Target, the thioredoxin domain of Pseudomonas aeruginosa thiol:disulfide interchange protein DsbD 2: LQVYAAANRGATPTASAHEAFLTVSQPAELDRQLAAAKAEGQWVLLDYYADWCVSCRIMEKQVFAKPDVLAALQGVRLLRLDVTADNAASRELLHRYQVPGPPSLIWIGPEGEERRARRLTGEVDAGGFLAHWQATRE

Starting design, a 70-residue minibinder: EITFKDDDEIIDYVIELRKKYGKGKIYKPYNEDAGYEFSFRPKGSDIELAYFYDKKTKKLKRKEFRRLDQ

A model of the two together, with the target as the first chain:
Amino acid sequence: LQVYAAANRGATPTASAHEAFLTVSQPAELDRQLAAAKAEGQWVLLDYYADWCVSCRIMEKQVFAKPDVLAALQGVRLLRLDVTADNAASRELLHRYQVPGPPSLIWIGPEGEERRARRLTGEVDAGGFLAHWQATRE
Amino acid sequence: EITFKDDDEIIDYVIELRKKYGKGKIYKPYNEDAGYEFSFRPKGSDIELAYFYDKKTKKLKRKEFRRLDQ
Repeated sequence: LQVYAAANRGATPTASAHEAFLTVSQPAELDRQLAAAKAEGQWVLLDYYADWCVSCRIMEKQVFAKPDVLAALQGVRLLRLDVTADNAASRELLHRYQVPGPPSLIWIGPEGEERRARRLTGEVDAGGFLAHWQATRE
Repeated sequence: EITFKDDDEIIDYVIELRKKYGKGKIYKPYNEDAGYEFSFRPKGSDIELAYFYDKKTKKLKRKEFRRLDQ
């Protein structure tokens, strides 16, 4: 396969996959989103992401763009914590959950508390992510 | 040297290389402006394929190294 010509093959990935994540770069907005999810009894997935994180970008294409993954995530509040910039806000977001850096996936249950044993650090594939989410939600 | 139109094409290229060589190693850039660096060691080989992408020129360089087995 020729990467340089991939955009010219006319295939249309499901662009709505990336629209499912709300990008958050400020701690105050994270607080608002977590409060809203708790009020609705909603699971939250926190996706620590940066533009410079190649593994994050691979996961966007190979995990979070896949229809079966998005179907499994219906009802989950999907928050992308954008730490691309090296600034105080990014450092506070990383410090909030003591995350060393992207890629990191954090689950917050419907009661507003993190499922600490269910963190995923580093790159995962779609099958591994789905199995992990199924185990986490039980 | 290979020239890419944008960063998404280089991500796609890494995905294709993984089909051929396995997961490889992806290095964290020094800062958000630094290019990408990644490498693969084909199975059963003492050769490493090292890739360096420059974000400004949008060019990917590949070098082959023979490594002492450790």

The target site has a hydrophobic core of W52, V54 and I58, bordered by R57, K61, Q62 and E123. The binder's first helix lays I11 and I15 against the target helix running from V54 to Q62. Binder D8, D12 and R18 form salt bridges with target R57, K61 and E123, respectively. Binder P29, E32 and Y36 surround target W52, while I26 and Y36 meet target V54.

All structures and binding effects described here are computed, and none is measured in a laboratory. Each trial modifies the best design so far, called the incumbent, and is compared with it.

## Trial 1

When E1M, R18E, K23F and E32P are introduced into the starting design, predicted binding improves. Binder K23 only grazes target E123, whereas F23 spreads its ring across E123, V124 and D125. Binder E18 gives up a salt bridge and sits near the like charge of target E123, but gains contact with I58. P32 stays on target W52, and M1 makes no lasting contact.

Elsewhere, binder D7 pairs with target R57 and binder V14 reaches target I58. The added packing plausibly outweighs the charge mismatch, though no substitution is isolated. All four are carried forward.

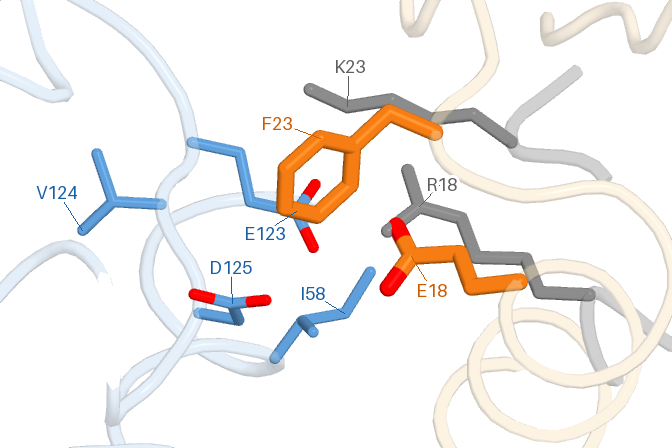
K23F and R18E near target I58, E123, V124 and D125, with old side chains gray, new ones orange and target residues blue. In every panel, a dashed line is a polar contact in that particular model; the text follows the consensus of the predictions, so the two can differ.

## Trial 2

The I11D, I15S, K28F and Y36M variant is predicted to engage the target far less strongly than the incumbent does. No reliable bound arrangement emerges. In the incumbent, the two isoleucines together cover target V54, R57, I58, K61 and Q62. Small polar side chains probably cover this surface poorly, although the other substitutions may contribute.

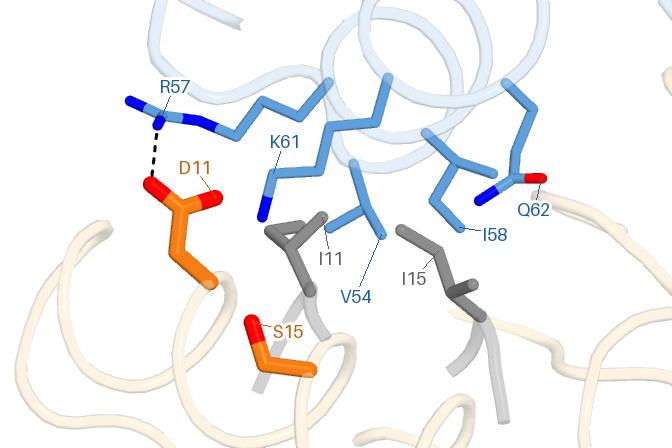
I11D and I15S with target V54, R57, I58, K61 and Q62.

## Trial 3

Where E18K and P32F are made, computed affinity falls sharply. Binder K18 restores a salt bridge to target E123, and F32 still rests on target W52. However, binder D7, V14 and F23 lose their respective contacts with target R57, I58 and E123. One attractive charge pair apparently cannot repay losses spread across the interface.

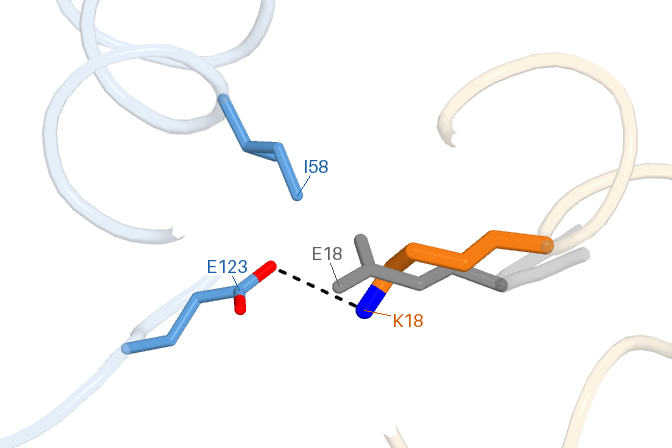
E18K beside target I58 and E123.

## Trial 4

K28I and Y36L are tried; binding drops steeply, according to the model. The incumbent's K28 lies against target W52 and its Y36 against target V54. The variant cannot be placed with confidence, so contacts do not reveal why two hydrophobic replacements fare badly beside hydrophobic partners.

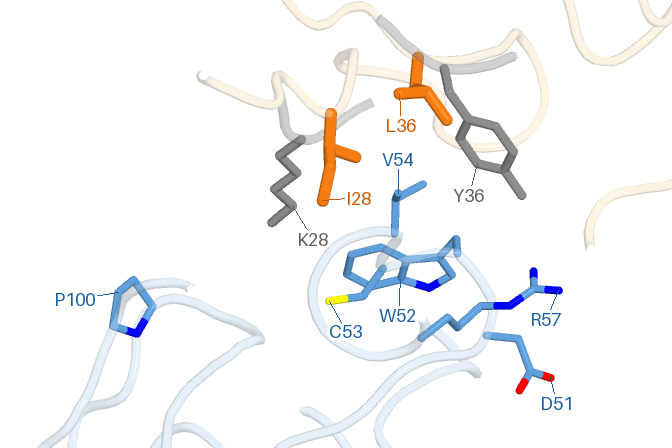
Y36L and K28I around target W52, C53, V54 and R57.

## Trial 5

When D8H, I11F, K28R and Y36F enter the incumbent, predicted binding declines greatly. The bound geometry becomes uncertain. D8H removes a negative charge paired with target R57, and I11F puts a rigid ring where isoleucine fits among four target residues. Lost attraction and crowding are both plausible, but neither can be separated from the changes at binder positions 28 and 36.

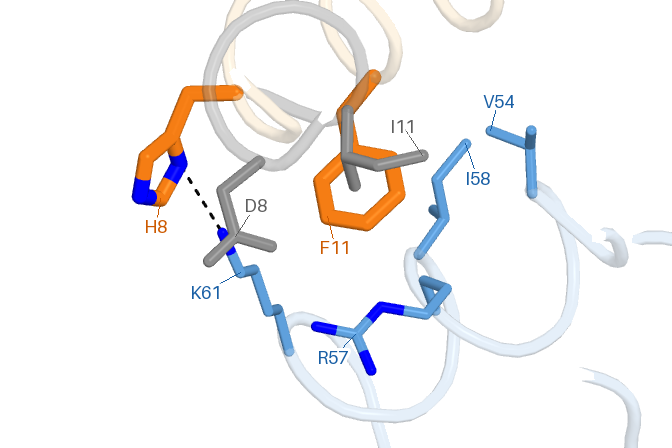
I11F and D8H facing target V54, R57, I58 and K61.

## Trial 6

The D7N, D8K and I15R variant is expected to bind much more weakly than the incumbent. It has no dependable placement. Both binder aspartates that pair with target R57 are gone, and two positive side chains arrive on the face that meets target R57 and K61. Charge repulsion is a reasonable inference.

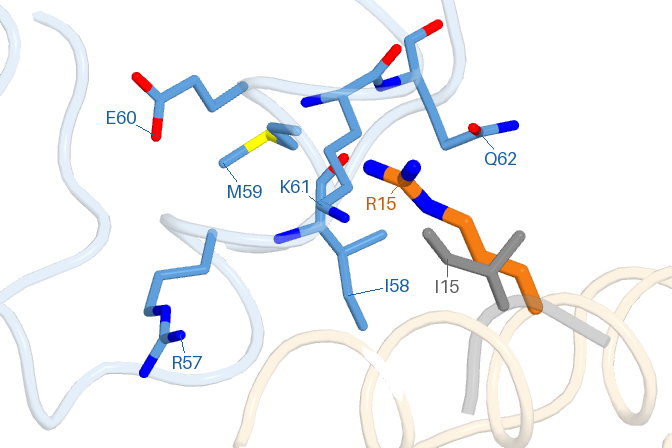
I15R, overlaid on the incumbent's pose, near target R57, I58, K61 and Q62.

## Trial 7

With V14M, K43P, F52I and K55R, modelled affinity falls a long way. Binder position 14 switches from target I58 to V54, and binder R55 brushes target D51 and W52. Binder positions 43 and 52 have no steady target contact before or after.

The loop contacts also rearrange. Binder K28 and P29 leave target W52 as Y30 arrives, K28 moves to target V54 and E123, and I26 loses V54. This suggests an indirect effect through the binder's own fold.

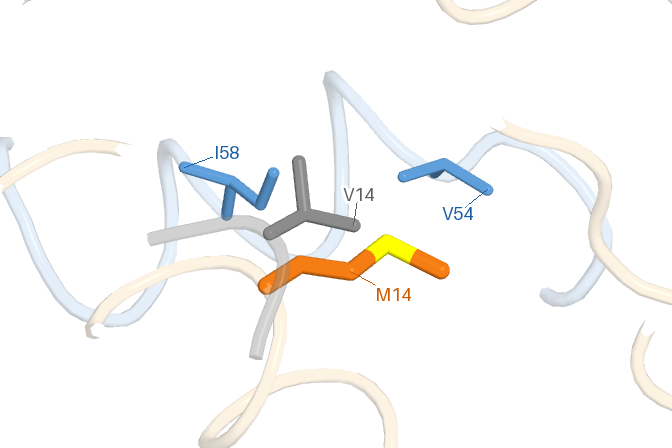
V14M beside target V54 and I58.

## Trial 8

E18V, F23R and P29M are tried; predicted binding drops heavily. The model finds no convincing complex. The substitutions remove the binder ring lying across target E123 to D125, the proline against target W52 and the glutamate touching target I58. Disturbing several parts of the interface at once may be the cause.

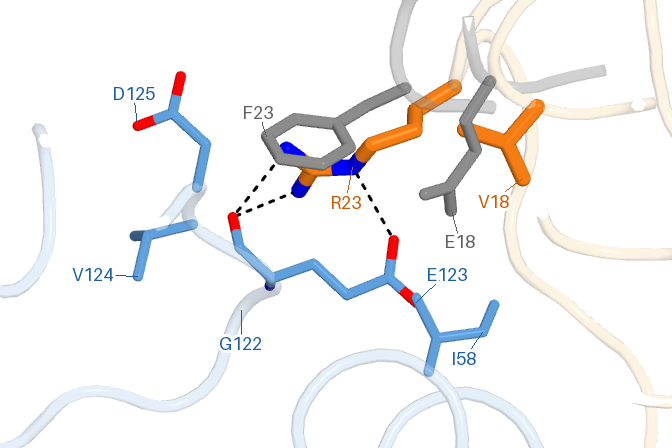
F23R and E18V with target I58, E123, V124 and D125.

## Trial 9

When I11D, D12W, F23D and I26R are introduced, computed binding declines severely. The variant's position on the target is unresolved. Three hydrophobic contact residues become charged, and D12W removes a salt-bridge partner of target K61. Burying charges means stripping away their water, a cost that probably counts against this combination.

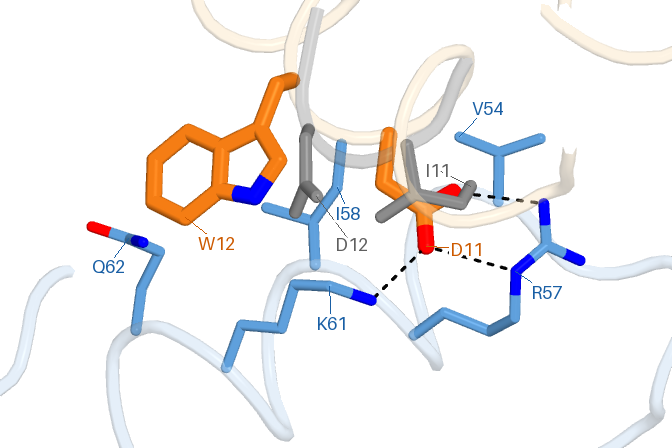
I11D and D12W facing target V54, R57, I58, K61 and Q62.

## Trial 10

The V14R, I15H and I26E variant engages the target far less strongly than the incumbent in the prediction. Its contacts cannot be read reliably. In the incumbent, V14 and I15 both touch target I58, while I26 touches target V54. Charged or polar replacements presumably suit these nonpolar partners less well.

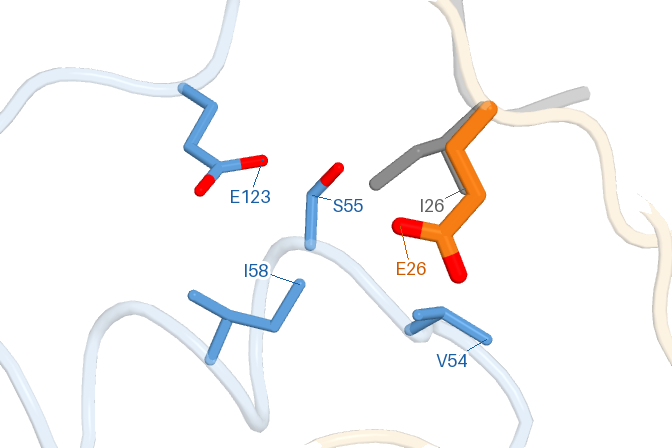
I26E, overlaid on the incumbent's pose, near target V54, S55, I58 and E123.

## Trial 11

Where I11H and I26R are made, predicted affinity sinks markedly. No trustworthy pose results. Histidine brings a polar ring to the binder position that covers target V54 and I58, and arginine may be too long for position 26 beside target V54. Either or both could be responsible.

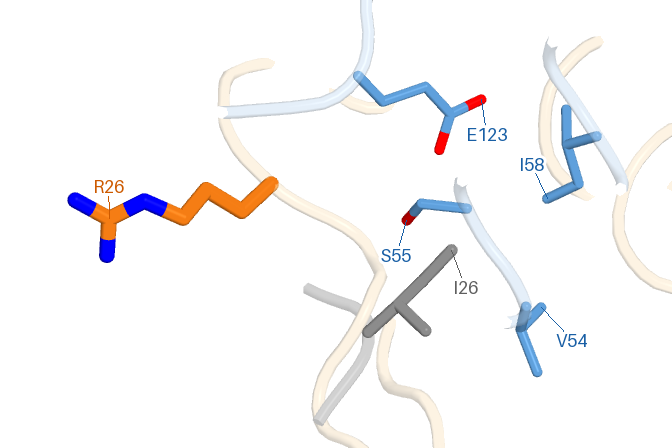
I26R, overlaid on the incumbent's pose, with target V54, S55, I58 and E123.

## Trial 12

I26S, Y36L and K55R are tried; binding rises, according to the model. Where binder I26 offers only packing on target V54, S26 touches C53 and V54 and hydrogen-bonds to the backbone of V54 and S55, as well as to the S55 side chain. A small hydroxyl group seems well suited to reaching these polar atoms.

Binder L36 covers both target W52 and V54, and K28 gains a salt bridge to target D86. Binder D7 and V14 add packing on target R57 and V54, although E18 leaves target I58 and binder R55 approaches the like charge of target R57. All three substitutions are kept. Y36L is tolerated here, which casts suspicion on K28I in trial 4.

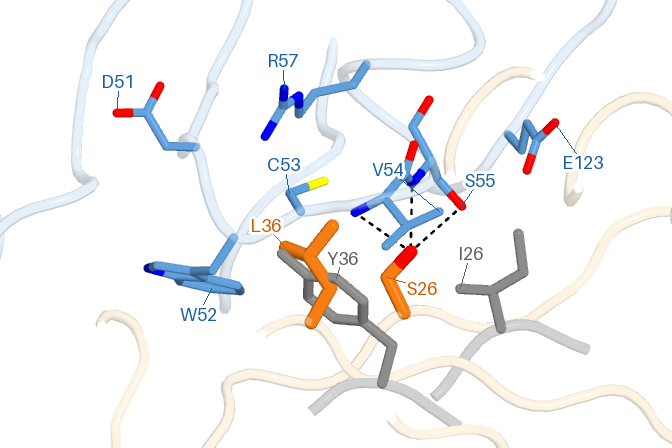
I26S and Y36L around target W52, C53, V54 and S55.

## Trial 13

When V14K, E18S and F23H enter the new incumbent, predicted binding declines sharply. Binder K14 retains its packing and forms a salt bridge with target E123, while S18 removes the nearby like charge. H23 hydrogen-bonds to target E123 but no longer covers V124 or D125. Binder I11 also loses target K61, and S26 loses target C53. As in trial 3, better charge pairing appears not to make up for lost packing.

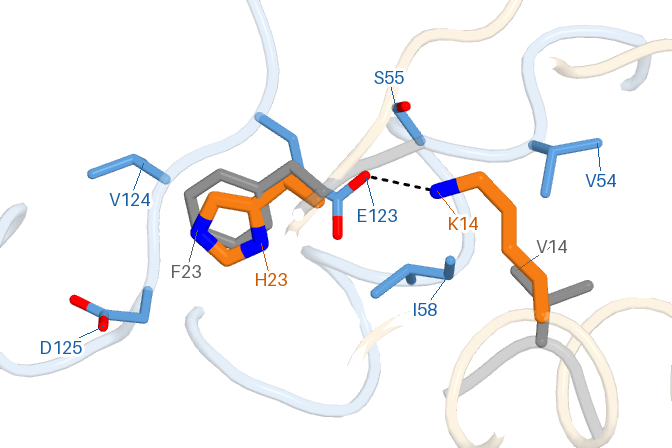
F23H and V14K with target V54, I58, E123, V124 and D125.

## Trial 14

The I15K, E18R and Y27F variant is modelled as binding far less strongly than the incumbent. Binder R18 looks well placed, with a salt bridge to target E123, a hydrogen bond to S55 and packing on I58. Binder position 27 only skims target W52 either way. However, binder positions 11 and 15 both lose target K61, perhaps because the new K15 repels it.

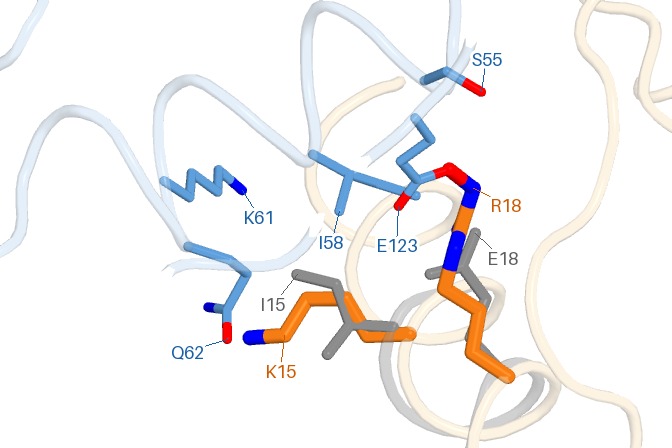
E18R and I15K near target S55, I58, K61, Q62 and E123.

## Trial 15

With S26H, K28M, L36Q and F38L, computed affinity falls steeply. The binder shifts on the target. Its H26 lacks the serine's hydrogen bonds, M28 loses target W52 and D86, and Q36 makes no lasting contact. Binder position 38 moves from target V54 to W52, which P29 leaves. New contacts, including binder Y30 and Y53 on target W52, apparently do not compensate.

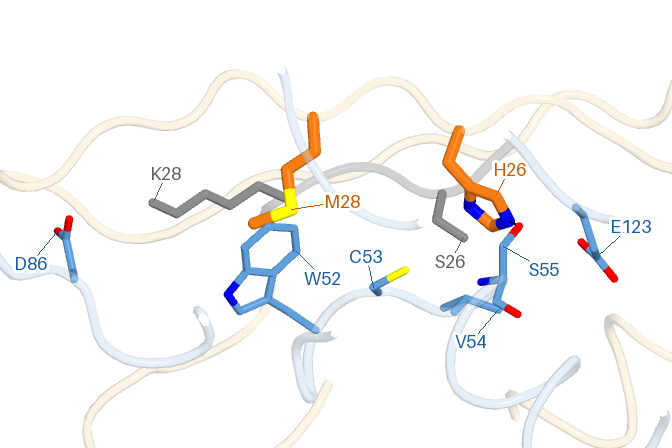
S26H and K28M with target W52, C53, V54, S55 and D86.

## Trial 16

I10F is tried alone; predicted binding rises. Binder I10 has no steady target contact, and F10 only grazes target V54. Binder F38, however, gains target S55 and I58, while V14 and S26 lose packing on target V54. The larger ring may work indirectly by repositioning its neighbors. Whatever the mechanism, the gain belongs to I10F, which joins the incumbent.

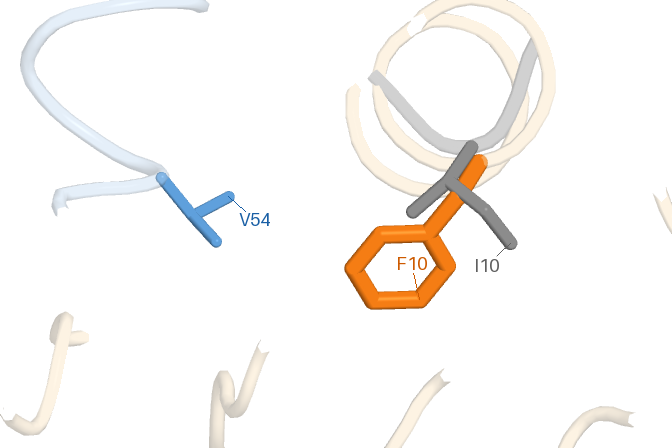
I10F beside target V54.

## Trial 17

When D7Q and K28V are introduced, modelled binding declines. Binder Q7 offers target R57 a hydrogen bond in place of packing and a salt bridge. V28 still touches target W52 but cannot pair with D86. The two lost salt bridges are the likely cost. Lysine seems useful at position 28 because its carbon chain can pack while its tip pairs with an acid.

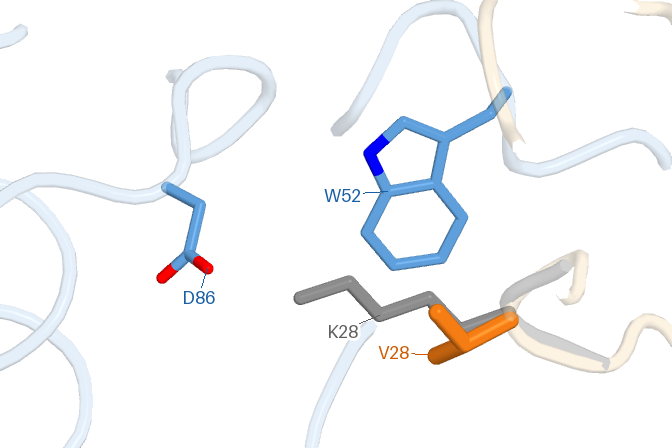
K28V with target W52 and D86.

## Trial 18

The D12Q, K25Q and F38M variant is predicted to engage the target about as strongly as the incumbent does. Binder Q12 loses the salt bridge to target K61, Q25 loses a faint contact with target S55, and M38 retains only target V54. Binder I11 and I15 shed some packing, while V14 and S26 regain target V54. These contacts do not readily explain the even result. The incumbent stays.

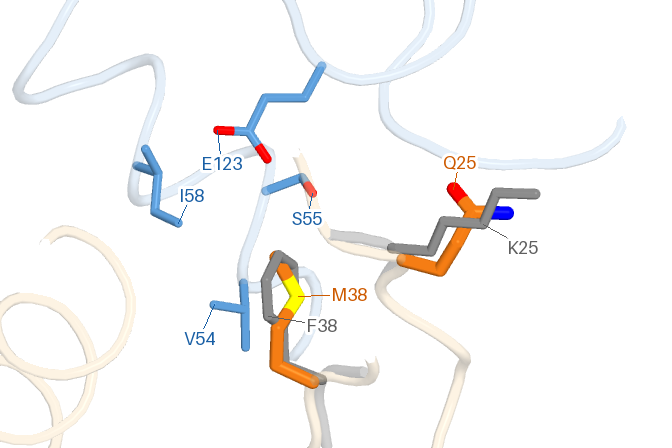
F38M and K25Q near target V54, S55, I58 and E123.

## Trial 19

Where V14M and E37I are made, predicted affinity climbs. Binder V14 only brushes target V54 and I58, whereas the longer, flexible M14 settles against V54. Binder position 37 remains at the edge of contact with that valine. Fuller packing is a plausible reason, though E37I may also help, since isoleucine suits a strand. Both are kept. V14M also appears in trial 7, so a poor combination need not rule out each of its members.

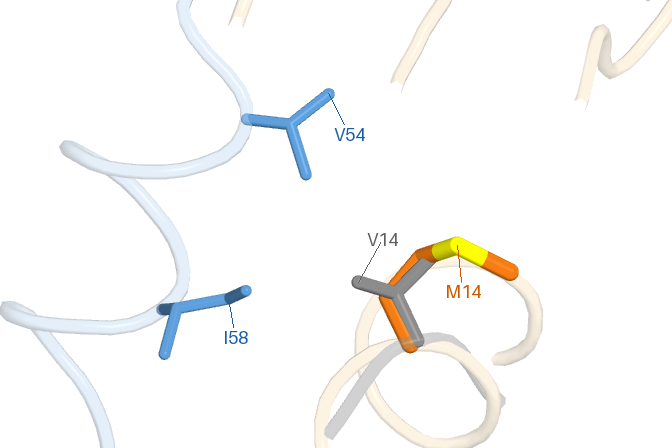
V14M with target V54 and I58.

## What the target wants

The design from trial 19 is the overall best, with a confidently modelled interface and far better predicted binding than the start. It carries E1M, I10F, V14M, R18E, K23F, I26S, E32P, Y36L, E37I and K55R.

Final design: MITFKDDDEFIDYMIELEKKYGFGKSYKPYNPDAGLIFSFRPKGSDIELAYFYDRKTKKLKRKEFRRLDQ

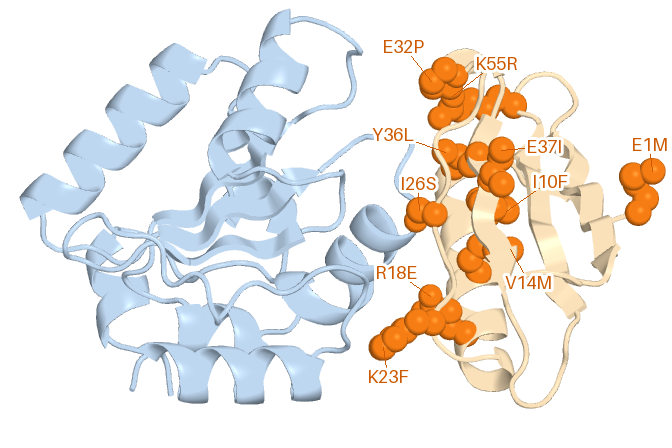
The final complex, with the target pale blue, the binder pale orange and side chains that differ from the start as orange spheres.

The predictions favor hydrophobic cover for target V54 and I58, supplied by binder F10, I11, M14, I15, L36 and F38. They also favor enclosing target W52 with binder K28, P29, P32 and L36, and laying a nonpolar ring, F23, across target E123 to D125. Only I10F is tested alone, so the other preferences are inferred from combinations.

The favored polar contacts are specific. A small serine at binder position 26 reaches the backbone of target V54 and S55, and binder K28 pairs with target D86. Acids at binder positions 7, 8 and 12 face target R57 and K61, with D7 finally pairing with R57 and the other two with K61. Binder D12 and F38 appear replaceable in at least one combination.

The predictions disfavor combinations that put charged or polar residues at binder positions 11 and 15, put large polar residues at 26, or remove the acids facing target R57. They also disfavor gaining a salt bridge to target E123 at the expense of packing elsewhere.